# Mutating a minibinder against a Vibrio GIY-YIG nuclease

The surface this binder covers has three parts: a strand near the target's N-terminus, a loop carrying a tryptophan, and the arginine- and lysine-bearing helix that follows it. The target is a GIY-YIG nuclease family protein from Vibrio, possibly a single domain of it, and the minibinder has 81 residues. All structures here are predictions, and every verdict on binding is computed from them, not measured.

Target: MIEVFKISKLSEARAIKCLPYDEYTYPYPIRLTCILQCTTNPNLIKVGRSYDLYERVKTINRQTQKWANLSFELKYVIRSNPVLENAFKLELRNNKHPLNSKIDGSEELYDISGYAWKRLSTLVRKVVSIQQHT

Starting binder: MTEKLRRLEKEFVKASLEYAKEYFPDQKEYTRIVSLLIYIDGSPVFAVDIEFPNGDVLDLESSVSGDGVYIKDVDLEKARR

Computed backbone of the complex, before any changes:
């Protein structure tokens, strides 16, 4: 089962609990997939995973504000087994931002200006749909 | 997903396909139809995307009221060329 949460306020992330562990993640819960979008450039997104998205987003923003003067908002949380981070990375393999993994805080940074569709929601729905049918 | 939510999802997919047929009659033989449940402010929202042969995607989102489901938002996402 794949559960998709569209986030309007970061505080909503506190209510979304991880799925319990399974035989592959024991004894740790299954991390949540997150999609973040830059507040000043809707084409810049970050894909990630975390046990605690509220704190993870705060940490990301401390890094990106310091080195790049960028801020990111949590837009989607996906609760699934398996975690969908790699599915998003695969879909976006041709959209890696040039700075991806070259500067602290640039991990998992993508530029969707060259992607097939403009809207983040279309990307999220496509990736989730593929995984629902796989 | 409960039995009620499965029924409402099926109803929303049907309504979405009827919408596409009525308002986009030049687009036939859809290349992909997406249906999923999205939670917004704790409330279930059904989302349907219909990908047309030209690559454009029709995005539909529901409103749920009582035992019924309705199209609340419709948007057309043009494919980049």
């Amino acid at each position: 089962m794949i559960e998709v949460f569209k986030i309007s306020k970061l505080s909503e992330a506190r209510a979304i609990k991880c799925l319990p562990y399974d035989e592959y993640t024991y004894p740790y819960p299954i991390r949540l997939t997150c999609i973040l979008q830059c507040t000043t450039n809707p084409n810049l997104i970050k894909v990630g995973r975390s046990y605690d998205l509220y704190e993870r987003v705060k940490t990301i923003n401390r890094q990106t504000q310091k080195w790049a003067n960028l801020s990111f908002e949590l837009k989607y949380v996906i609760r699934s087994n398996p975690v969908l981070e790699n599915a998003f990375k695969l879909e976006l393999r041709n959209n890696k931002h040039p700075l991806n993994s070259k500067i602290d805080g640039s991990e998992e940074l993508y530029d969707i200006s060259g992607y097939a569709w403009k809207r983040l929601s279309t990307l999220v729905r496509k990736v989730v749909s593929i995984q629902q049918h796989t | 997903m409960t039995e009620k939510l499965r029924r409402l999802e099926k109803e929303f997919v049907k309504a979405s396909l009827e919408y596409a047929k009525e308002y986009f009659p030049d687009q036939k033989e859809y290349t992909r139809i997406v249906s999923l449940l999205i939670y917004i402010d704790g409330s279930p929202v059904f989302a349907v995307d219909i990908e047309f042969p030209n690559g454009d995607v029709l995005d539909l989102e529901s409103s749920v009221s009582g035992d019924g489901v309705y199209i609340k938002d419709v948007d057309l996402e043009k494919a980049r060329r």

A script chooses the mutations, always in the binder. Each mutant is made from the best design so far and compared with it.

## The target's helix and loop

Q: What does Asp49 to Leu do? The aspartate, on the binder's second strand, lies against the target's Arg125 and forms a salt bridge with it.

A: Predicted binding is much weaker, and the mutation is dropped. No reliable bound arrangement emerges. Leucine cannot pair with arginine's charge, which suggests that this salt bridge helps position the binder.

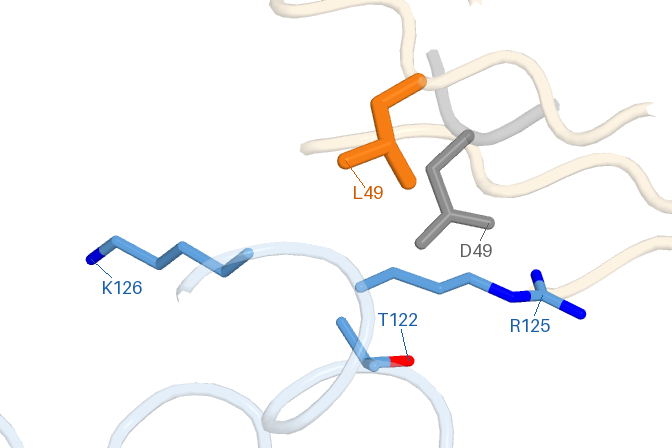
Asp49 to Leu near the target's Thr122, Arg125 and Lys126, with the old side chain gray, the new one orange and target residues blue. Here and below, any dashes link polar atoms that lie close in one sampled model; the discussion ignores those that don't recur across predictions.

Q: How does Ala79 to Arg fare? This alanine, in the binder's tail, only grazes the target's Ala116 and Trp117.

A: The predicted effect is positive, and this becomes the best design so far. Arg79 rests against Ala116, so its longer side chain probably covers loop surface that alanine hardly reaches.

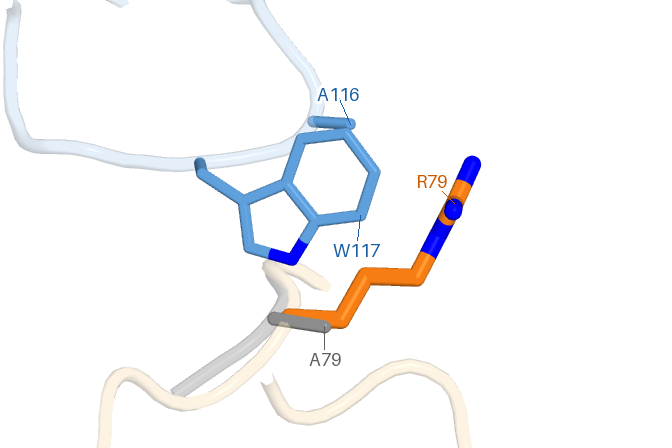
Ala79 to Arg beside the target's Ala116 and Trp117.

## Contacts along the binder's sheet and tail

Q: What about Ile38 to Leu, where the binder's first strand leans on the target's Val4?

A: The mutant comes out behind in the prediction and is set aside. Leucine still meets Val4, while binder Tyr39 gains contact with target Glu3 and binder Glu77 a salt bridge to target Arg119. These contacts do not explain the decline.

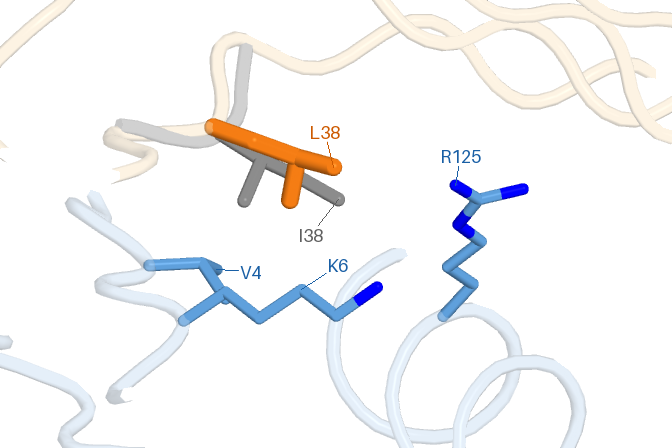
Ile38 to Leu with the target's Val4, Lys6 and Arg125.

Q: What happens with Glu51 to Asp and Arg80 to Gln together? Glu51, on the second strand, lies against the target's Trp117. Arg80, in the tail, hydrogen-bonds to the target's backbone at Ile112, Ser113, Tyr115, Ala116 and Trp117.

A: Predicted affinity falls sharply, so neither is kept. Asp51 leaves Trp117 for a salt bridge with target Lys126. Gln80 retains the bonds to Tyr115 and Ala116 but loses the rest. A looser hold on the loop is a plausible cause, though the blame cannot be assigned to either mutation.

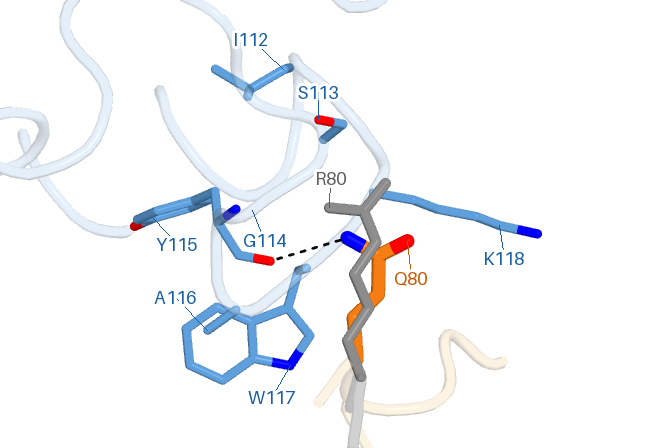
Arg80 to Gln against the target's loop from Ile112 to Lys118.

Q: What comes of Asp59 to Gln, which removes a salt bridge between the third strand and the target's Arg119?

A: Predicted binding is stronger, and Gln59 is carried forward. It hydrogen-bonds to target Arg119 and Thr122, while binder Glu77 forms a salt bridge to Arg119 and trades its hydrogen bond with Thr122 for packing. With other binder acids nearby, a neutral residue may ease the crowding of negative charge.

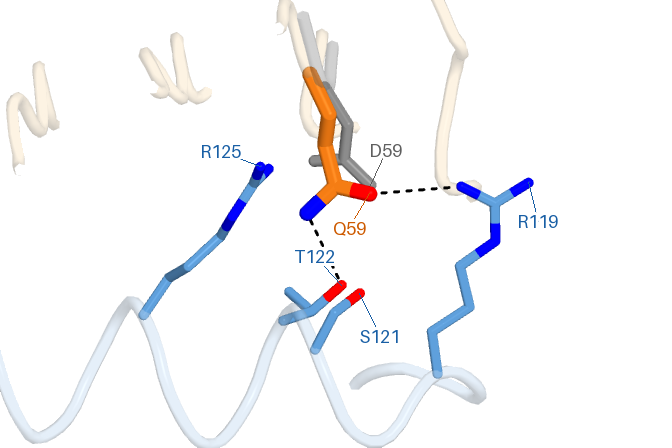
Asp59 to Gln among the target's Arg119, Ser121, Thr122 and Arg125.

## The binder's first strand

Q: What does Tyr39 to Ala do? The tyrosine sits against the target's Phe5, and its backbone pairs with target Val4 and Lys6.

A: The predicted effect is strongly negative, and tyrosine stays. Ala39 keeps the backbone pairing and still touches Phe5. A methyl group buries far less surface than an aromatic ring, which probably accounts for the loss.

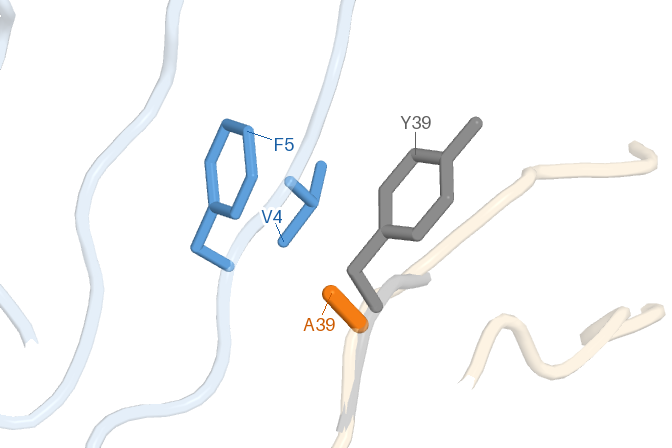
Tyr39 to Ala beside the target's Val4 and Phe5.

Q: How does Leu36 to Trp turn out, given that the leucine nestles against the target's Arg125 and Val128?

A: It comes out far behind in the prediction and is discarded. Trp36 touches Val4 and Arg125 but leaves Val128, and binder Glu61 no longer lies against Arg125. Despite new contacts elsewhere, the large ring may disturb the fit around that arginine.

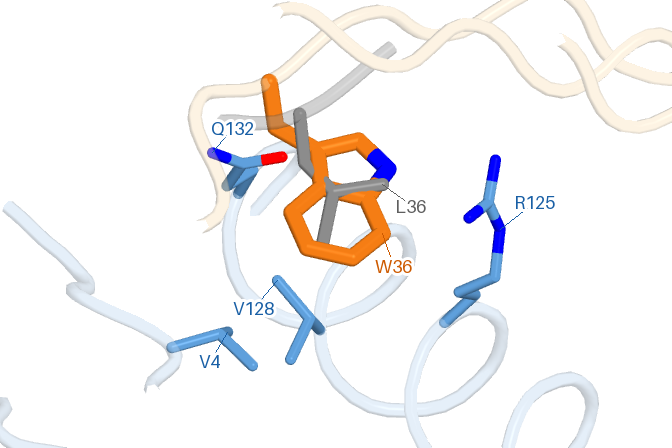
Leu36 to Trp with the target's Val4, Arg125, Val128 and Gln132.

Q: And Ile38 to Val, a shorter side chain at the contact with the target's Val4?

A: The mutation is predicted to be neutral and is not adopted. Valine still reaches Val4, and binder Val34 picks up contact with target Arg125. Isoleucine's extra carbon appears dispensable.

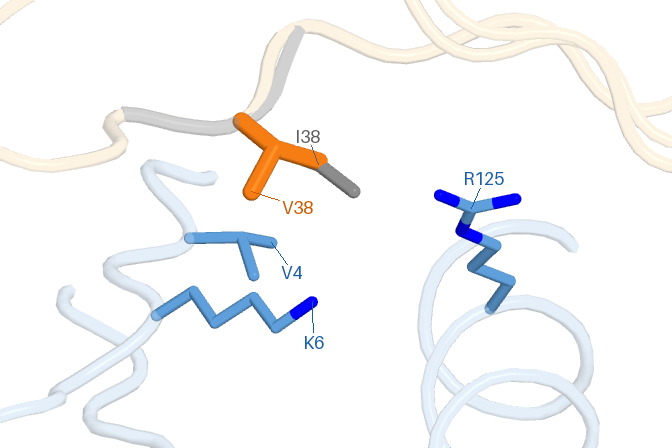
Ile38 to Val near the target's Val4, Lys6 and Arg125.

## The binder's tail and first strand

Q: What does Lys78 to Met change? This tail lysine only brushes the target's Trp117.

A: Predicted binding is essentially unchanged, so lysine stays. Methionine is just as distant, and a greasy side chain probably finds little to bury here.

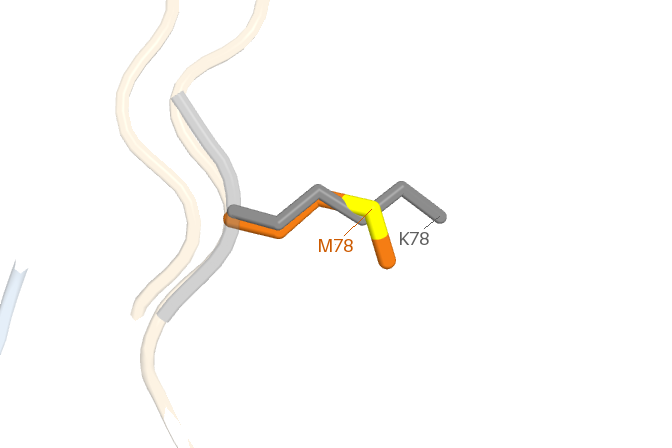
Lys78 to Met, with no target residue near enough to show.

Q: What about Lys78 to Glu, reversing the charge at that faint contact with Trp117?

A: Predicted affinity holds about level, and the mutation is left out. Glu78 skims target Ala116 and Trp117 without forming a salt bridge, so its charge seems to matter little.

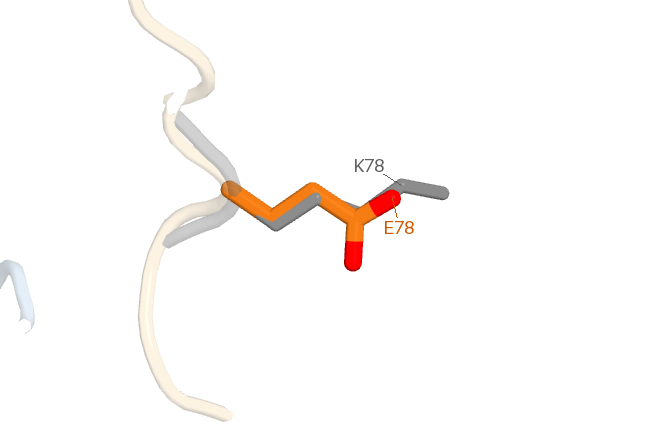
Lys78 to Glu, with no target residue in drawing range.

Q: What follows from Leu36 to Pro plus Arg79 to Pro? The leucine contacts the target's Arg125 and Val128, and the arginine its Ala116 and Trp117.

A: The pair is predicted to be highly deleterious and is rejected. The binder has no trustworthy placement. Proline lacks a backbone NH and could disrupt the first strand or constrain the tail, but the two effects cannot be separated.

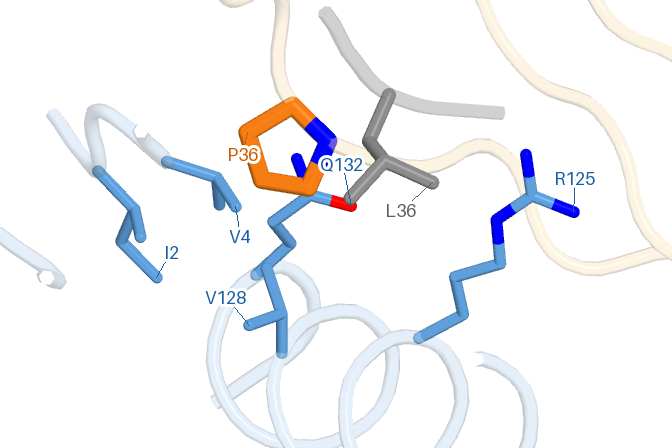
Leu36 to Pro, overlaid on the earlier design's pose, near the target's Ile2, Val4, Arg125, Val128 and Gln132.

## Around the target's Arg119 and Trp117

Q: How does Gln59 to Thr fare, when the glutamine hydrogen-bonds to the target's Arg119 and Thr122?

A: The prediction is roughly a tie, and glutamine remains. Thr59 loses those bonds and only grazes target Arg125, while binder Glu77 swaps its Arg119 salt bridge for a hydrogen bond to Thr122. Glutamine's earlier gain may therefore owe more to removing aspartate than to its own bonds.

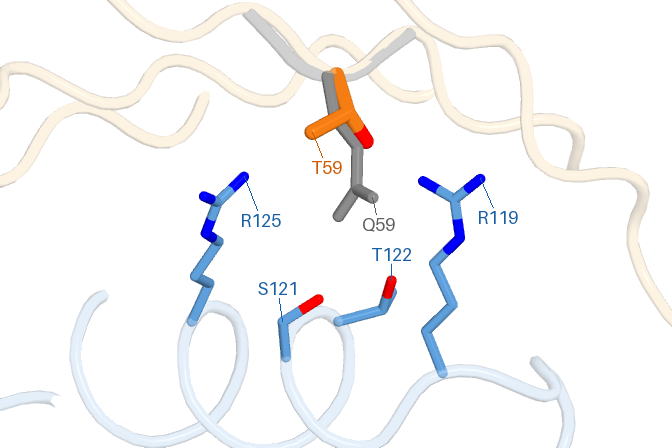
Gln59 to Thr among the target's Arg119, Ser121, Thr122 and Arg125.

Q: What do Leu60 to Phe and Glu77 to Asp do together? Leu60, on the third strand, scarcely reaches the target's Arg125. Glu77, on the fourth, touches target Trp117 and Thr122, bonds to the backbone of Lys118 and Arg119, and forms a salt bridge with Arg119.

A: Predicted affinity rises, and both join the best design so far. Phe60 remains peripheral. Asp77 gives up the salt bridge, keeps the backbone bonds and hydrogen-bonds to Thr122. Binder Val57 gains contact with Thr122, and Gln59 bonds to target Ser121. The fit may be snugger, but neither mutation can be credited alone.

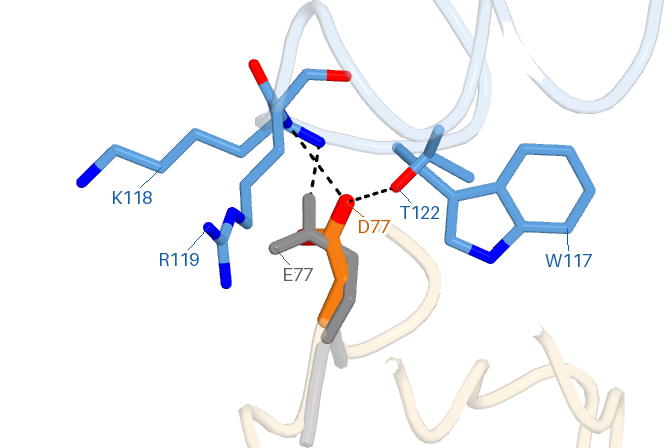
Glu77 to Asp beside the target's Trp117, Lys118, Arg119 and Thr122.

Q: What about Val57 to Ala? This third-strand valine sits against the target's Trp117 and Thr122.

A: Predicted binding is far weaker, so valine is retained. Alanine hardly reaches either residue, and binder Arg32 loses contact with target Lys126. Removing valine's methyl groups probably leaves a gap beside the tryptophan.

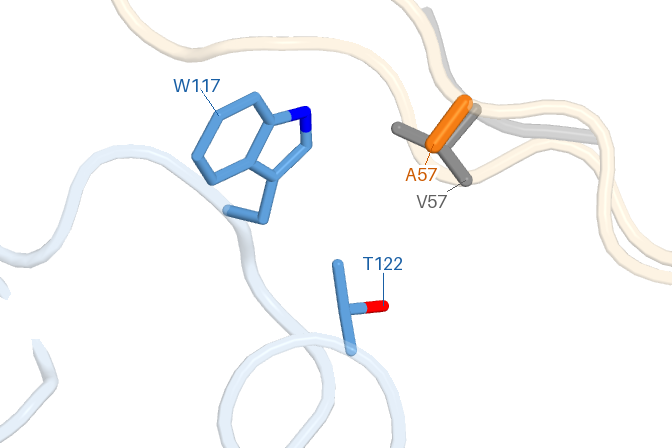
Val57 to Ala facing the target's Trp117 and Thr122.

Q: What does Asp75 to Glu do to the fourth strand's salt bridge with the target's Arg119?

A: The predicted effect is negligible, and aspartate stays. Glu75 preserves both the packing and the salt bridge, perhaps because a flexible arginine accommodates either length.

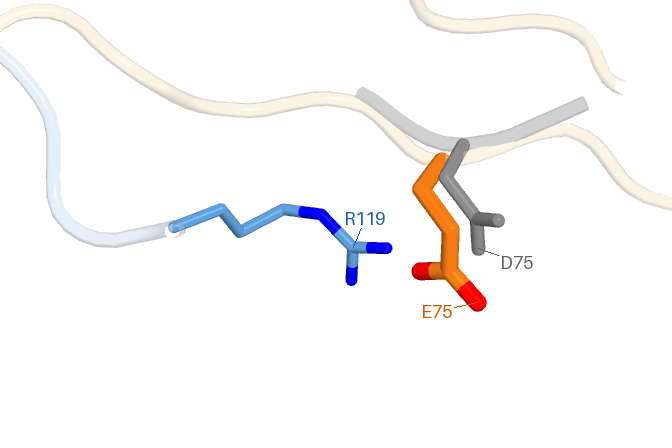
Asp75 to Glu next to the target's Arg119.

Q: How do Glu51 to Arg and Asp56 to Glu fare as a pair? Glu51 rests on the target's Trp117, which Asp56, on the third strand, only brushes.

A: Predicted affinity drops steeply, and both are discarded. No dependable pose is found. Arg51 would bring positive charge near target Lys126, making repulsion a possible cause, though neither mutation is tested alone.

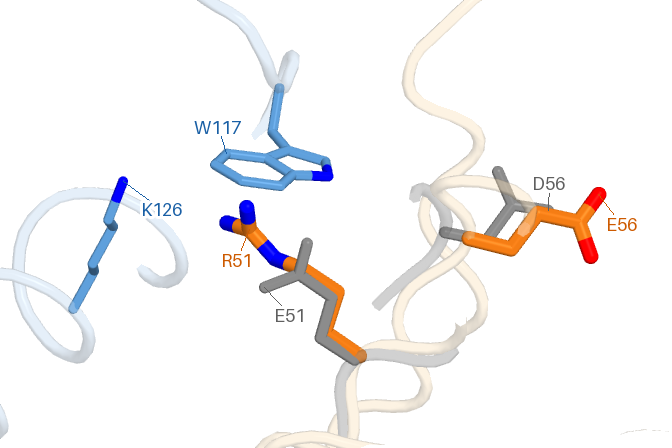
Glu51 to Arg and Asp56 to Glu, overlaid on the earlier design's pose, with the target's Trp117 and Lys126.

## The binder's loops and the target's N-terminal strand

Q: What comes of Asp41 to Tyr? This loop aspartate hydrogen-bonds to the target's Ser8 but sits near the like-charged Glu12.

A: The mutation is predicted to be neutral and is not kept. Tyr41 only skims target Lys6 and Glu12. Losing a hydrogen bond and relieving a repulsion may cancel out.

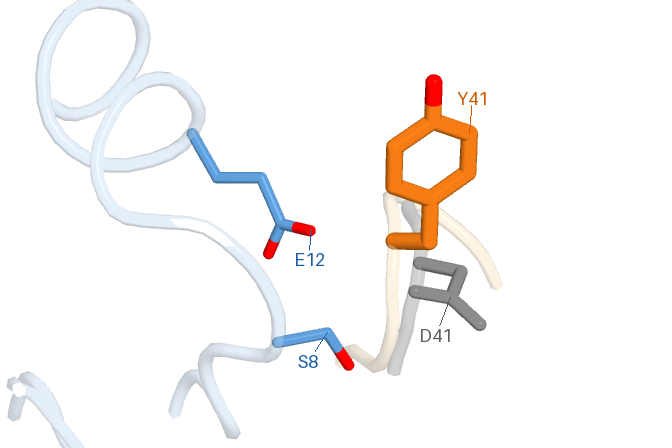
Asp41 to Tyr near the target's Ser8 and Glu12.

Q: What about Lys78 to Gly, removing a side chain that just grazes the target's Ala116 and Trp117?

A: Predicted binding stays much the same, and lysine remains. Glycine has the same faint contacts, supporting the idea that this side chain contributes little.

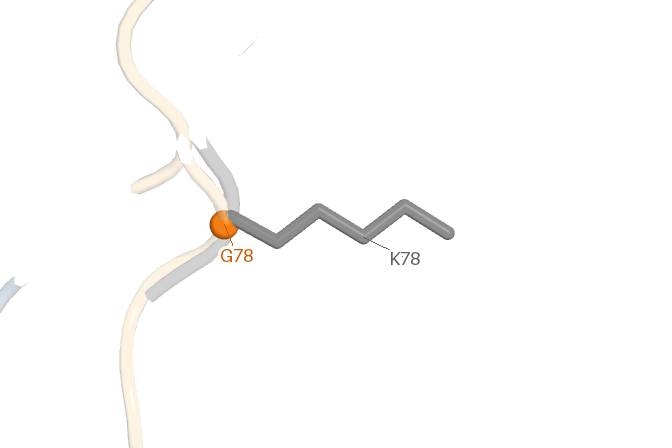
Lys78 to Gly, with no target residue close enough to appear.

Q: How does Ile38 to Leu, at the contact with the target's Val4, fare in the current design?

A: This time the predicted effect is about nil, and isoleucine stays. Leucine again touches Val4, and binder Tyr39 again reaches target Glu3. The earlier penalty may depend on the surrounding sequence, but the contacts do not show why.

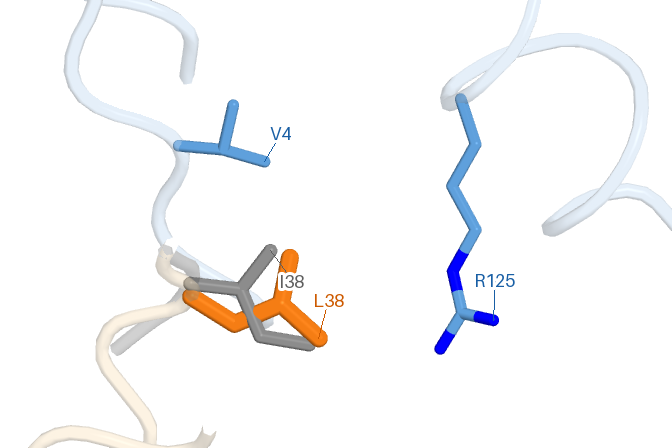
Ile38 to Leu with the target's Val4 and Arg125.

## The whole interface

The best design overall carries Asp59 to Gln, Leu60 to Phe, Glu77 to Asp and Ala79 to Arg. It comes out far ahead of the start in the prediction, with a confidently modelled interface.

Final binder: MTEKLRRLEKEFVKASLEYAKEYFPDQKEYTRIVSLLIYIDGSPVFAVDIEFPNGDVLQFESSVSGDGVYIKDVDLDKRRR

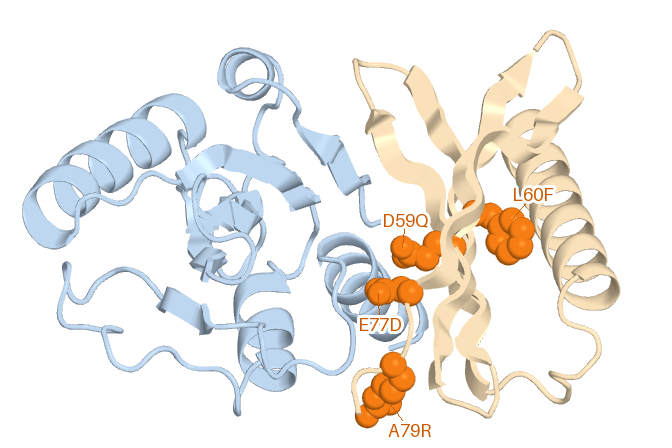
The final complex, with the target pale blue, the binder pale orange and side chains that differ from the start as orange spheres.

## What this target wants

The predictions favor a binder that pairs with the target's N-terminal strand and places an aromatic residue, Tyr39, against its Phe5. Beside the target's Arg125, they favor an acid at binder position 49 and leucine at 36. Valine at 57 covers the target's Trp117 and Thr122.

Around the target's Arg119, the predictions accept either acid at binder position 75 and prefer a neutral polar residue at 59. Asp77 and Phe60 are favored as a pair. Along the target's loop, Arg79 does better than alanine, while Glu51 and Arg80 look worth keeping, although both are changed only in double mutants.

Binder positions 41 and 78 tolerate the changes tried, and 38 accepts valine and, in one background, leucine. The predictions argue against shrinking Tyr39 or Val57, putting leucine at 49 or tryptophan at 36 and, less certainly, introducing proline at 36 or 79 or positive charge at 51.